Our target is a KTSC domain-containing protein from Candidatus Thermoplasmatota, or possibly one domain of it. Here is its sequence: MKNTHEHIWVWVQDSLLYKAVYRLKDCSFIVYNDQDEVILRYTGVTPEQLEQLQRMFVRIGAKQLPNQAAPFTYL

The site we care about combines strands, a helical stretch and the loop between them. Facing it is a nanobody, which starts out as: QWQLVESGGGLVQAGGSLRLSCTASGFIFMFYSFGWYRQTAGNEREWVAFINFLGNTNYADSVKGRFTISRDNAKNTVYLQMNSLKPEDTAVYYCAAVPRVTPPKNAADMDYWGQGTPVTVSS

Predicted complex (target, then binder):
Amino acid sequence: MKNTHEHIWVWVQDSLLYKAVYRLKDCSFIVYNDQDEVILRYTGVTPEQLEQLQRMFVRIGAKQLPNQAAPFTYL
Amino acid sequence: QWQLVESGGGLVQAGGSLRLSCTASGFIFMFYSFGWYRQTAGNEREWVAFINFLGNTNYADSVKGRFTISRDNAKNTVYLQMNSLKPEDTAVYYCAAVPRVTPPKNAADMDYWGQGTPVTVSS
């Protein structure tokens, strides 16, 4: 059974690695750079919007990580 | 570092159309939500339209059915297609950005602003 408390994506844009984390518990969406610095923070991304978020990450070729992955996983 | 640059404003006859563009310099454009605001002299900025980073749109009642907001993440650009223009649409139009899913209640809650592009609709 998949853990749905967090959803984590990694991708490369302009030769830089990024990570995004969505947390169901507080409906937060946070984007990190490759030094684990927060560059964007949203609150209020609802579970209904998670499907749109997942489709967006599929479109850009992001990889979704398992919940136990290291903070950054090179693609 | 963000910059927002609007273009496409000008003089147009009532009933006409204009397309405004807002180009952002930013490596994380796709995760920002954008709004168009307009302002006449002596008044507060009035919200016009909003598109969130997921592509959902919202419009002020005064422009519904006439204006369409869209975005092209590959070009780092937000558009406002304005059709059936009326003299009361005359204003300076501003693009603004914020990392929020829904339109902020107040214009002051937007993080970044463009310089504005004037639109004049003549009778």
């Amino acid at each position: 059974m998949k853990n749905t408390h967090e959803h984590i994506w990694v991708w490369v844009q302009d030769s830089l690695l990024y990570k995004a984390v969505y947390r169901l518990k507080d409906c937060s969406f946070i984007v990190y750079n490759d030094q684990d610095e927060v560059i964007l923070r949203y609150t209020g991304v609802t579970p209904e919007q998670l499907e749109q978020l997942q489709r967006m990450f599929v479109r850009i070729g992001a990889k979704q990580l398992p919940n136990q992955a290291a903070p950054f996983t090179y693609l | 570092q963000w910059q927002l640059v609007e273009s496409g404003g000008g003089l147009v006859q009532a009933g006409g159309s204009l397309r405004l563009s807002c180009t952002a310099s930013g490596f994380i454009f796709m995760f920002y939500s954008f709004g168009w605001y307009r302002q006449t002299a002596g008044n507060e900025r009035e919200w016009v339209a909003f598109i969130n980073f997921l592509g959902n749109t919202n419009y002020a009642d005064s422009v519904k059915g006439r204006f369409t907001i869209s975005r092209d993440n590959a070009k780092n650009t937000v558009y406002l297609q304005m059709n059936s223009l009326k003299p009361e649409d005359t204003a300076v139009y501003y693009c603004a950005a914020v990392p929020r899913v829904t339109p902020p209640k107040n214009a002051a809650d937007m993080d970044y602003w463009g310089q504005g592009t004037p639109v004049t609709v003549s009778s």

On the target, the strands supply residues such as W11, Y18, F29, L40 and Y42, the loop supplies G44 and V45, and the helical part supplies Q49, Q52, L53, M56, F57 and I60. Numbering runs sequentially along each chain, with no antibody scheme applied. Every structure and binding effect I describe comes from computation, and none has been measured. At each step we make one replacement in the binder and compare the result with the best design so far.

We begin in CDR2. If F53V is introduced, the predicted verdict for binding is impairment. The binder's F53 lies where strands meet helix, against target F29, Y42, L53 and M56. With valine, the binder can no longer be placed reliably. A short, branched side chain probably cannot span the space the ring fills.

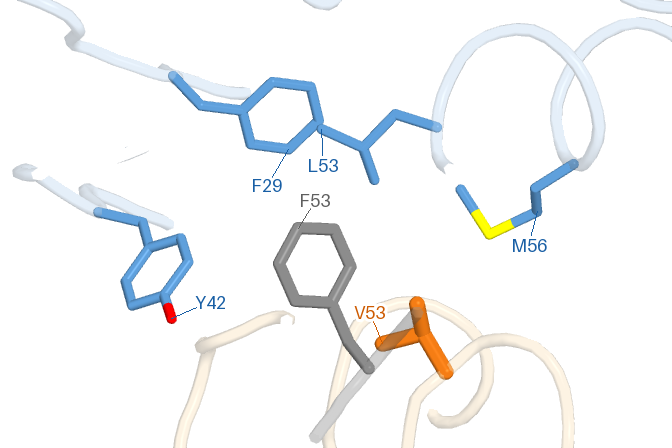
F53V beside target F29, Y42, L53 and M56, with the old side chain gray, the new one orange and target residues blue. These views use one predicted model apiece and draw its polar contacts as dashes; the discussion ignores those that don't recur across predictions.

N56H, also in CDR2, is a predicted loss for binding. The asparagine only grazes target Q49 and Q52, yet the histidine variant has no dependable pose. Such light contact explains little, though a small amide may suit those glutamines better than a ring does.

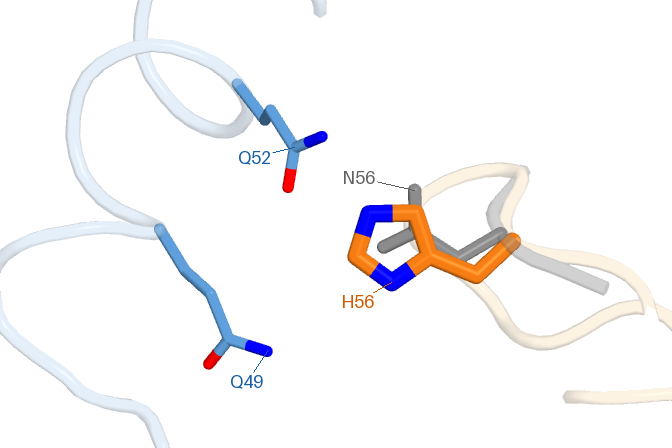
N56H with target Q49 and Q52.

S33W, within the binder's CDR1, is expected to disfavor binding to the target. The serine just brushes target Y42, and with tryptophan the arrangement of the complex becomes uncertain. My inference is that there is too little room here for so large a side chain.

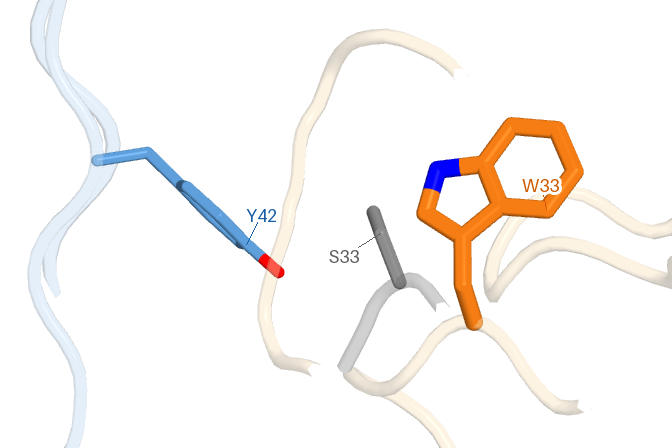
S33W next to target Y42.

Take mutant F31R, and modelled target binding is greatly diminished. This CDR1 phenylalanine nestles among target W11, F29, V31, L40, M56 and F57, while its backbone hydrogen-bonds to target Y42. The arginine variant finds no convincing placement. Burying a charge among such oily side chains is costly, which is the likely reason.

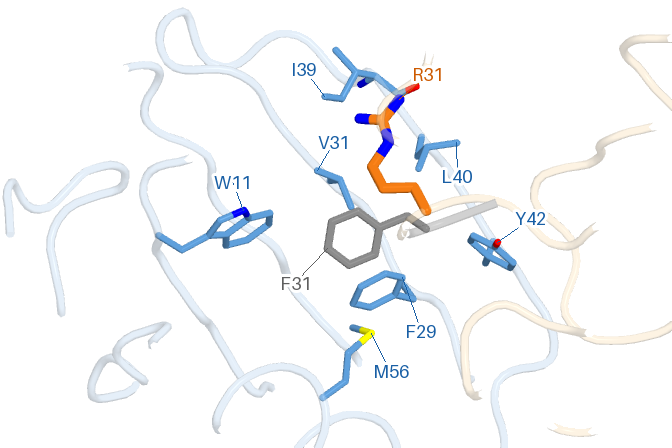
F31R laid onto the earlier design's pose, among target residues including W11, F29, L40 and M56.

In silico, P99M should leave affinity for the target about the same. The CDR3 proline rests against target L40 and Y42, and methionine keeps those partners. Either nonpolar side chain seems adequate for this patch of strand. With no clear gain, we keep proline.

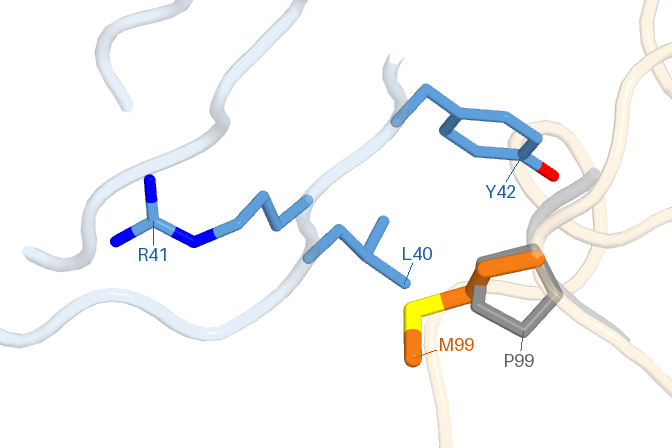
P99M with target L40, R41 and Y42.

If R100G is introduced next door, the computed verdict is impaired binding. The arginine makes only glancing contact with target Y42, and the glycine variant cannot be positioned with confidence. The contacts hardly account for this, although glycine may make CDR3 too flexible.

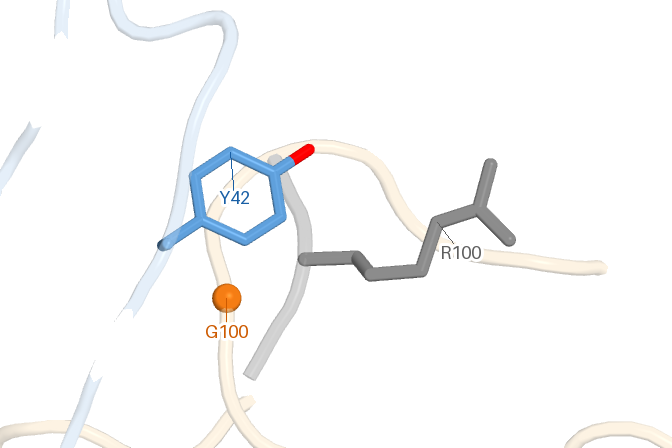
R100G near target Y42.

Back in CDR1, F31Y is a loss for predicted binding, though a smaller one than arginine causes. Tyrosine adds only a hydroxyl to the ring that sits among target W11, F29 and F57, yet the pose becomes unreliable. Both replacements suggest that this hydrophobic pocket accommodates polar groups poorly.

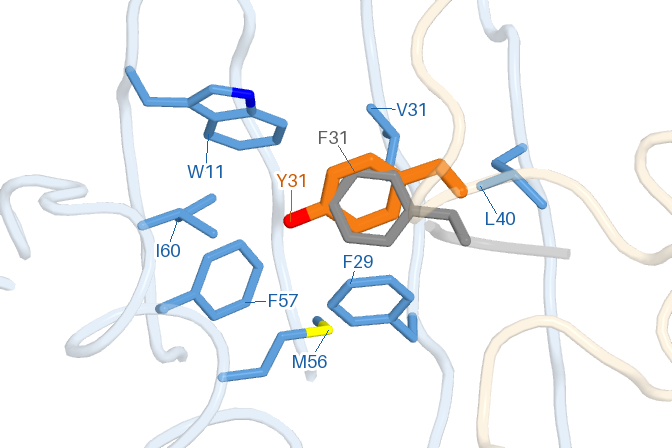
F31Y among target W11, F29, V31, L40, M56, F57 and I60.

F53M, within CDR2, is predicted to disfavor binding. Methionine is hydrophobic and reaches farther than valine, but it yields no trustworthy counterpart to the ring's contacts with target F29, Y42, L53 and M56. Greasiness alone is apparently not enough here.

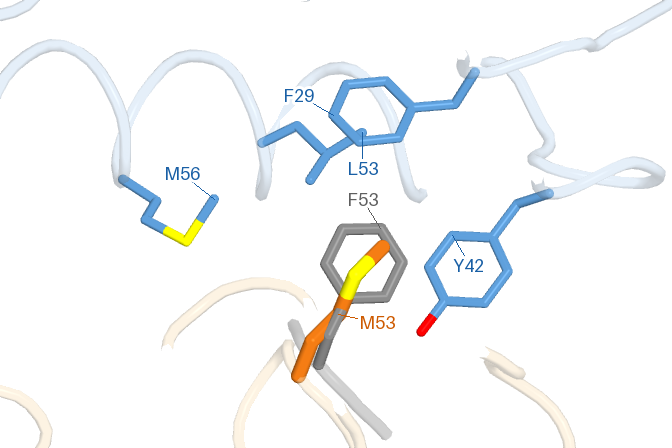
F53M with target F29, Y42, L53 and M56.

With mutant F53L, computed target binding is diminished. Leucine, too, leaves the binder without a settled position. The flat face of phenylalanine may meet the aromatic target residues F29 and Y42 in a way that these aliphatic side chains cannot copy.

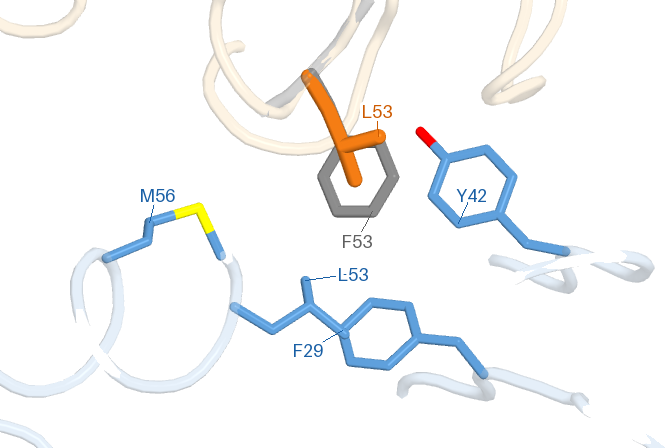
F53L with target F29, Y42, L53 and M56.

In silico, Y32N should lower affinity for the target. This CDR1 tyrosine leans on target L40, and with asparagine the binding geometry is in doubt. A short polar side chain presumably offers that leucine too little surface.

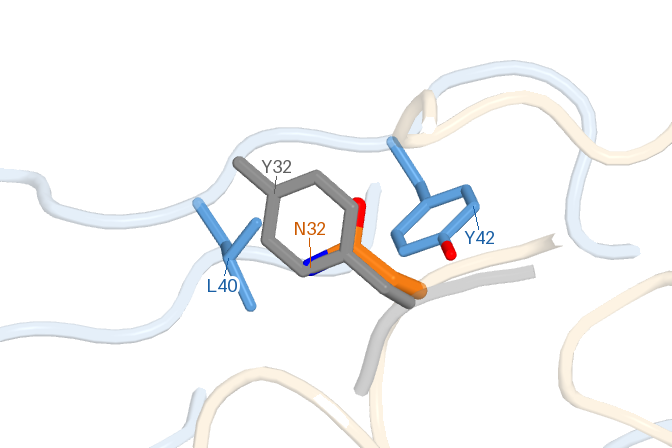
Y32N beside target L40 and Y42.

If L54R is introduced, the expected verdict for binding is impairment. The CDR2 leucine lies along the target's helix, touching Q49, Q52 and L53. Arginine could in principle hydrogen-bond to the glutamines, but no reliable complex emerges. A compact nonpolar side chain seems to fit this surface better.

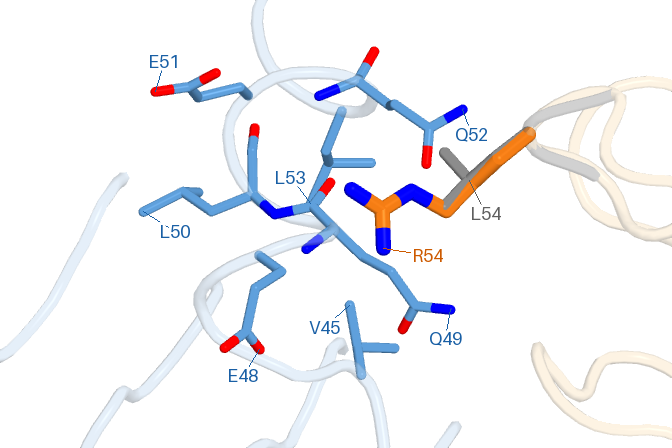
L54R laid onto the earlier design's pose, with target residues including Q49, Q52 and L53.

P99F is a modelled loss for binding. Proline and methionine both sit against target L40 and Y42, whereas phenylalanine leaves the binder's placement unresolved. Perhaps this part of CDR3 can accommodate a flexible chain but has no room for a broad, rigid ring.

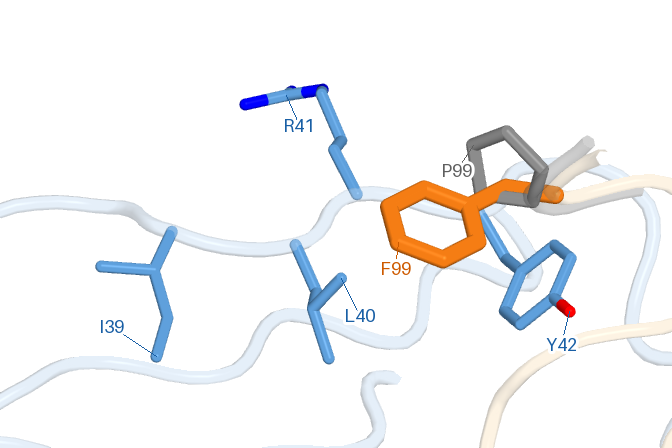
P99F with target I39, L40, R41 and Y42.

Y32R, within CDR1, has a roughly neutral predicted influence on binding. Arginine keeps tyrosine's contact with target L40, plausibly through the long hydrocarbon stem that asparagine lacks. Elsewhere, binder V101 picks up target G44, while binder F31 loses target V31 and binder P99 loses target L40 and Y42. The starting sequence remains the best design so far.

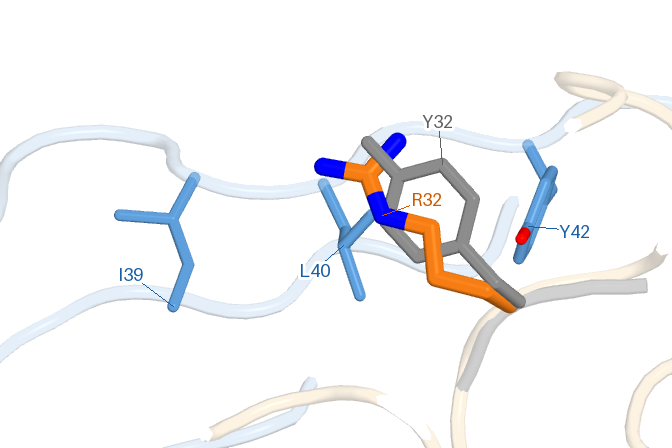
Y32R with target I39, L40 and Y42.

Take mutant V101L, and predicted target binding is enhanced. The CDR3 valine touches target Y42 and V45. Leucine holds on to both and also reaches G44 in the target's loop. Its extra carbon probably lets it lie closer to the backbone, which glycine leaves accessible. We carry V101L forward.

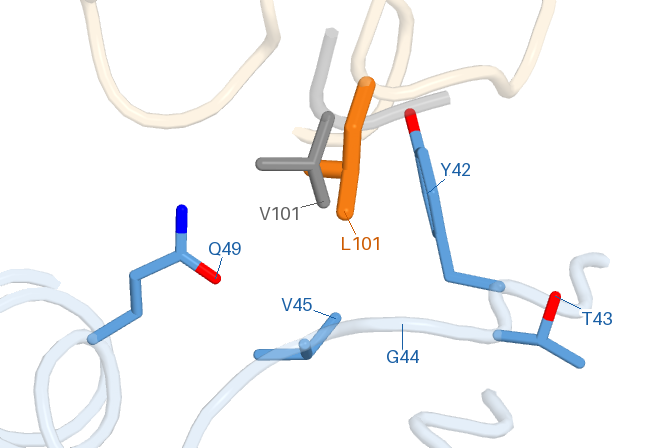
V101L with target Y42, T43, G44, V45 and Q49.

In silico, R100L should sharply lower affinity for the target, relative to that new best. The arginine scarcely meets target Y42, yet the leucine variant has no credible pose, so direct contacts do not explain the drop. Since glycine also fares badly, arginine may help maintain the shape of CDR3.

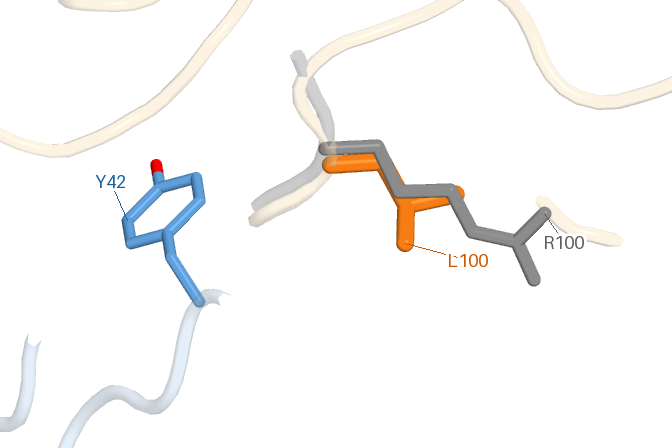
R100L near target Y42.

If I28L is introduced in CDR1, the predicted verdict for binding is improvement. In the best design so far, the isoleucine touches target Y18, I39 and L40. Leucine retains Y18 and I39 but gives up L40, and binder F31 loses target V31. Those losses do not explain a gain, though moving the side chain's branch point may ease its fit against the strands. I28L joins V101L.

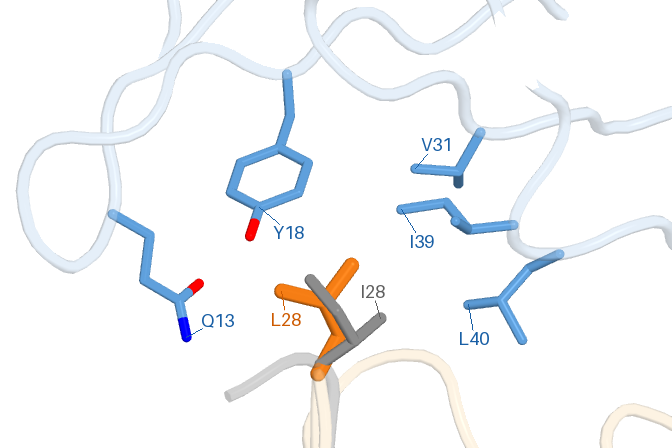
I28L with target Q13, Y18, V31, I39 and L40.

F34M, also in CDR1, is a computed gain for binding. Neither side chain makes lasting contact with the target, so the interface offers no direct explanation. Methionine might alter the nanobody's own packing beneath the loop, but that is conjecture. We keep F34M along with I28L and V101L.

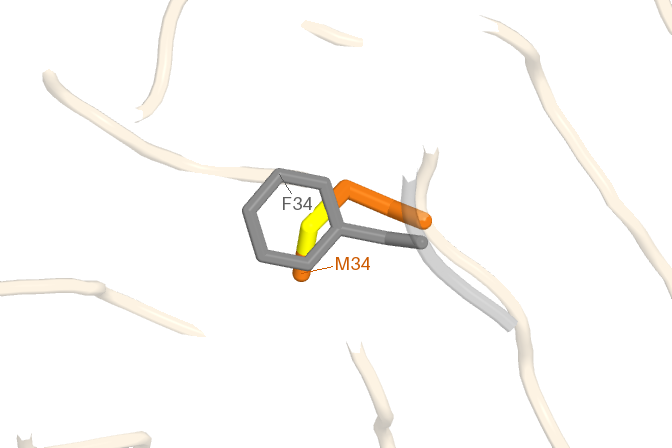
F34M, with no target residue near enough to be drawn.

F53W, within CDR2, is predicted to strongly disfavor binding. Tryptophan keeps phenylalanine's contacts with target F29, Y42, L53 and M56, and even adds a hydrogen bond to Y42. But binder L101 loses touch with target G44 and V45. The larger ring may be displacing CDR3, so this step is a reason to look beyond the replaced residue. Phenylalanine stays.

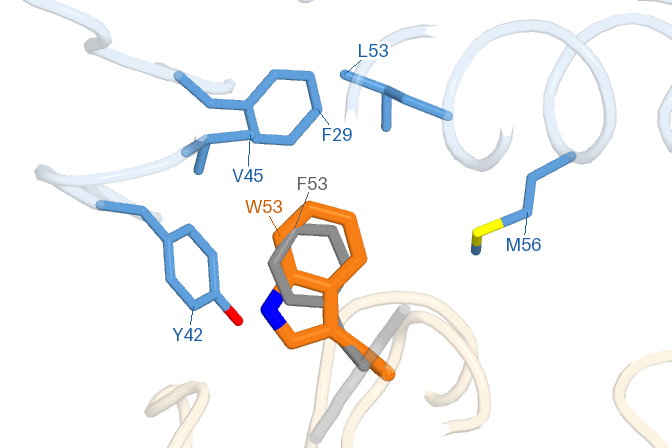
F53W with target F29, Y42, V45, L53 and M56.

With mutant F53I, modelled target binding is greatly diminished. Of the ring's target partners, isoleucine keeps only Y42, letting go of F29, L53 and M56. Binder L28 gains contact with target I39, but binder L54 loses a backbone hydrogen bond to target Q52, and binder L101 loses target G44. The smaller side chain seems to loosen the hold on the helix, and we do not keep it.

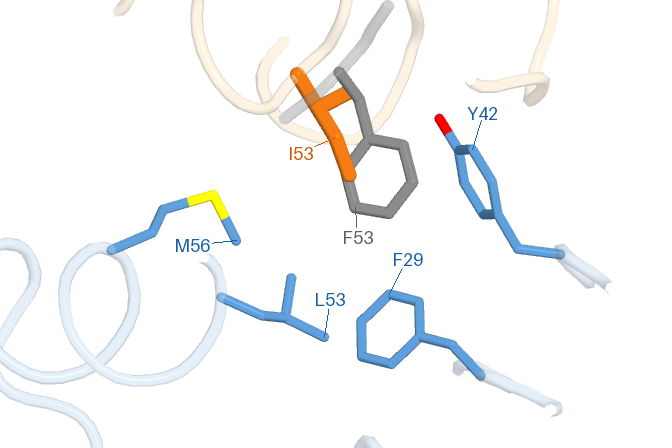
F53I with target F29, Y42, L53 and M56.

The best design overall therefore carries I28L, F34M and V101L, and is predicted to bind far better than the start. Its sequence is: QWQLVESGGGLVQAGGSLRLSCTASGFLFMFYSMGWYRQTAGNEREWVAFINFLGNTNYADSVKGRFTISRDNAKNTVYLQMNSLKPEDTAVYYCAAVPRLTPPKNAADMDYWGQGTPVTVSS

Its modelled interface is moderately confident, so treat the finer details with some caution.

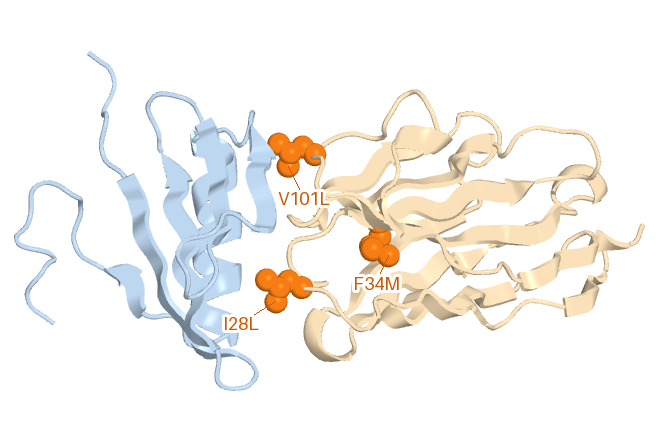
The whole final complex, with the target pale blue, the binder pale orange and the side chains changed by I28L, F34M and V101L as orange spheres.

So what does this target want from a binder? The predictions favor a hydrophobic center built on phenylalanines at binder positions 31 and 53. The first sits among target W11, F29, L40, M56 and F57, with a backbone hydrogen bond to Y42. The second bridges target F29 and Y42 to the helix, and outperforms every smaller or larger side chain tried.

Along the helix, the favored design sets binder M30 against target M56 and I60, and binder L54 against target Q49, Q52 and L53, while binder N56 hydrogen-bonds to target Q49. At the edges, the predictions prefer leucine at binder position 28, facing target Y18, and at 101, reaching the target's loop. Binder position 32 seems to need a side chain long enough to meet target L40, and 99 accepts proline or methionine. Binder M34 and R100 are also favored, for reasons the contacts leave open.

As for what to avoid in the binder, the predictions argue against charge or a hydroxyl at 31, arginine at 54, a short polar residue at 32, aromatic rings at 33, 56 or 99, and giving up F53 or R100. They favor keeping the aromatic center intact and making modest nonpolar adjustments around it.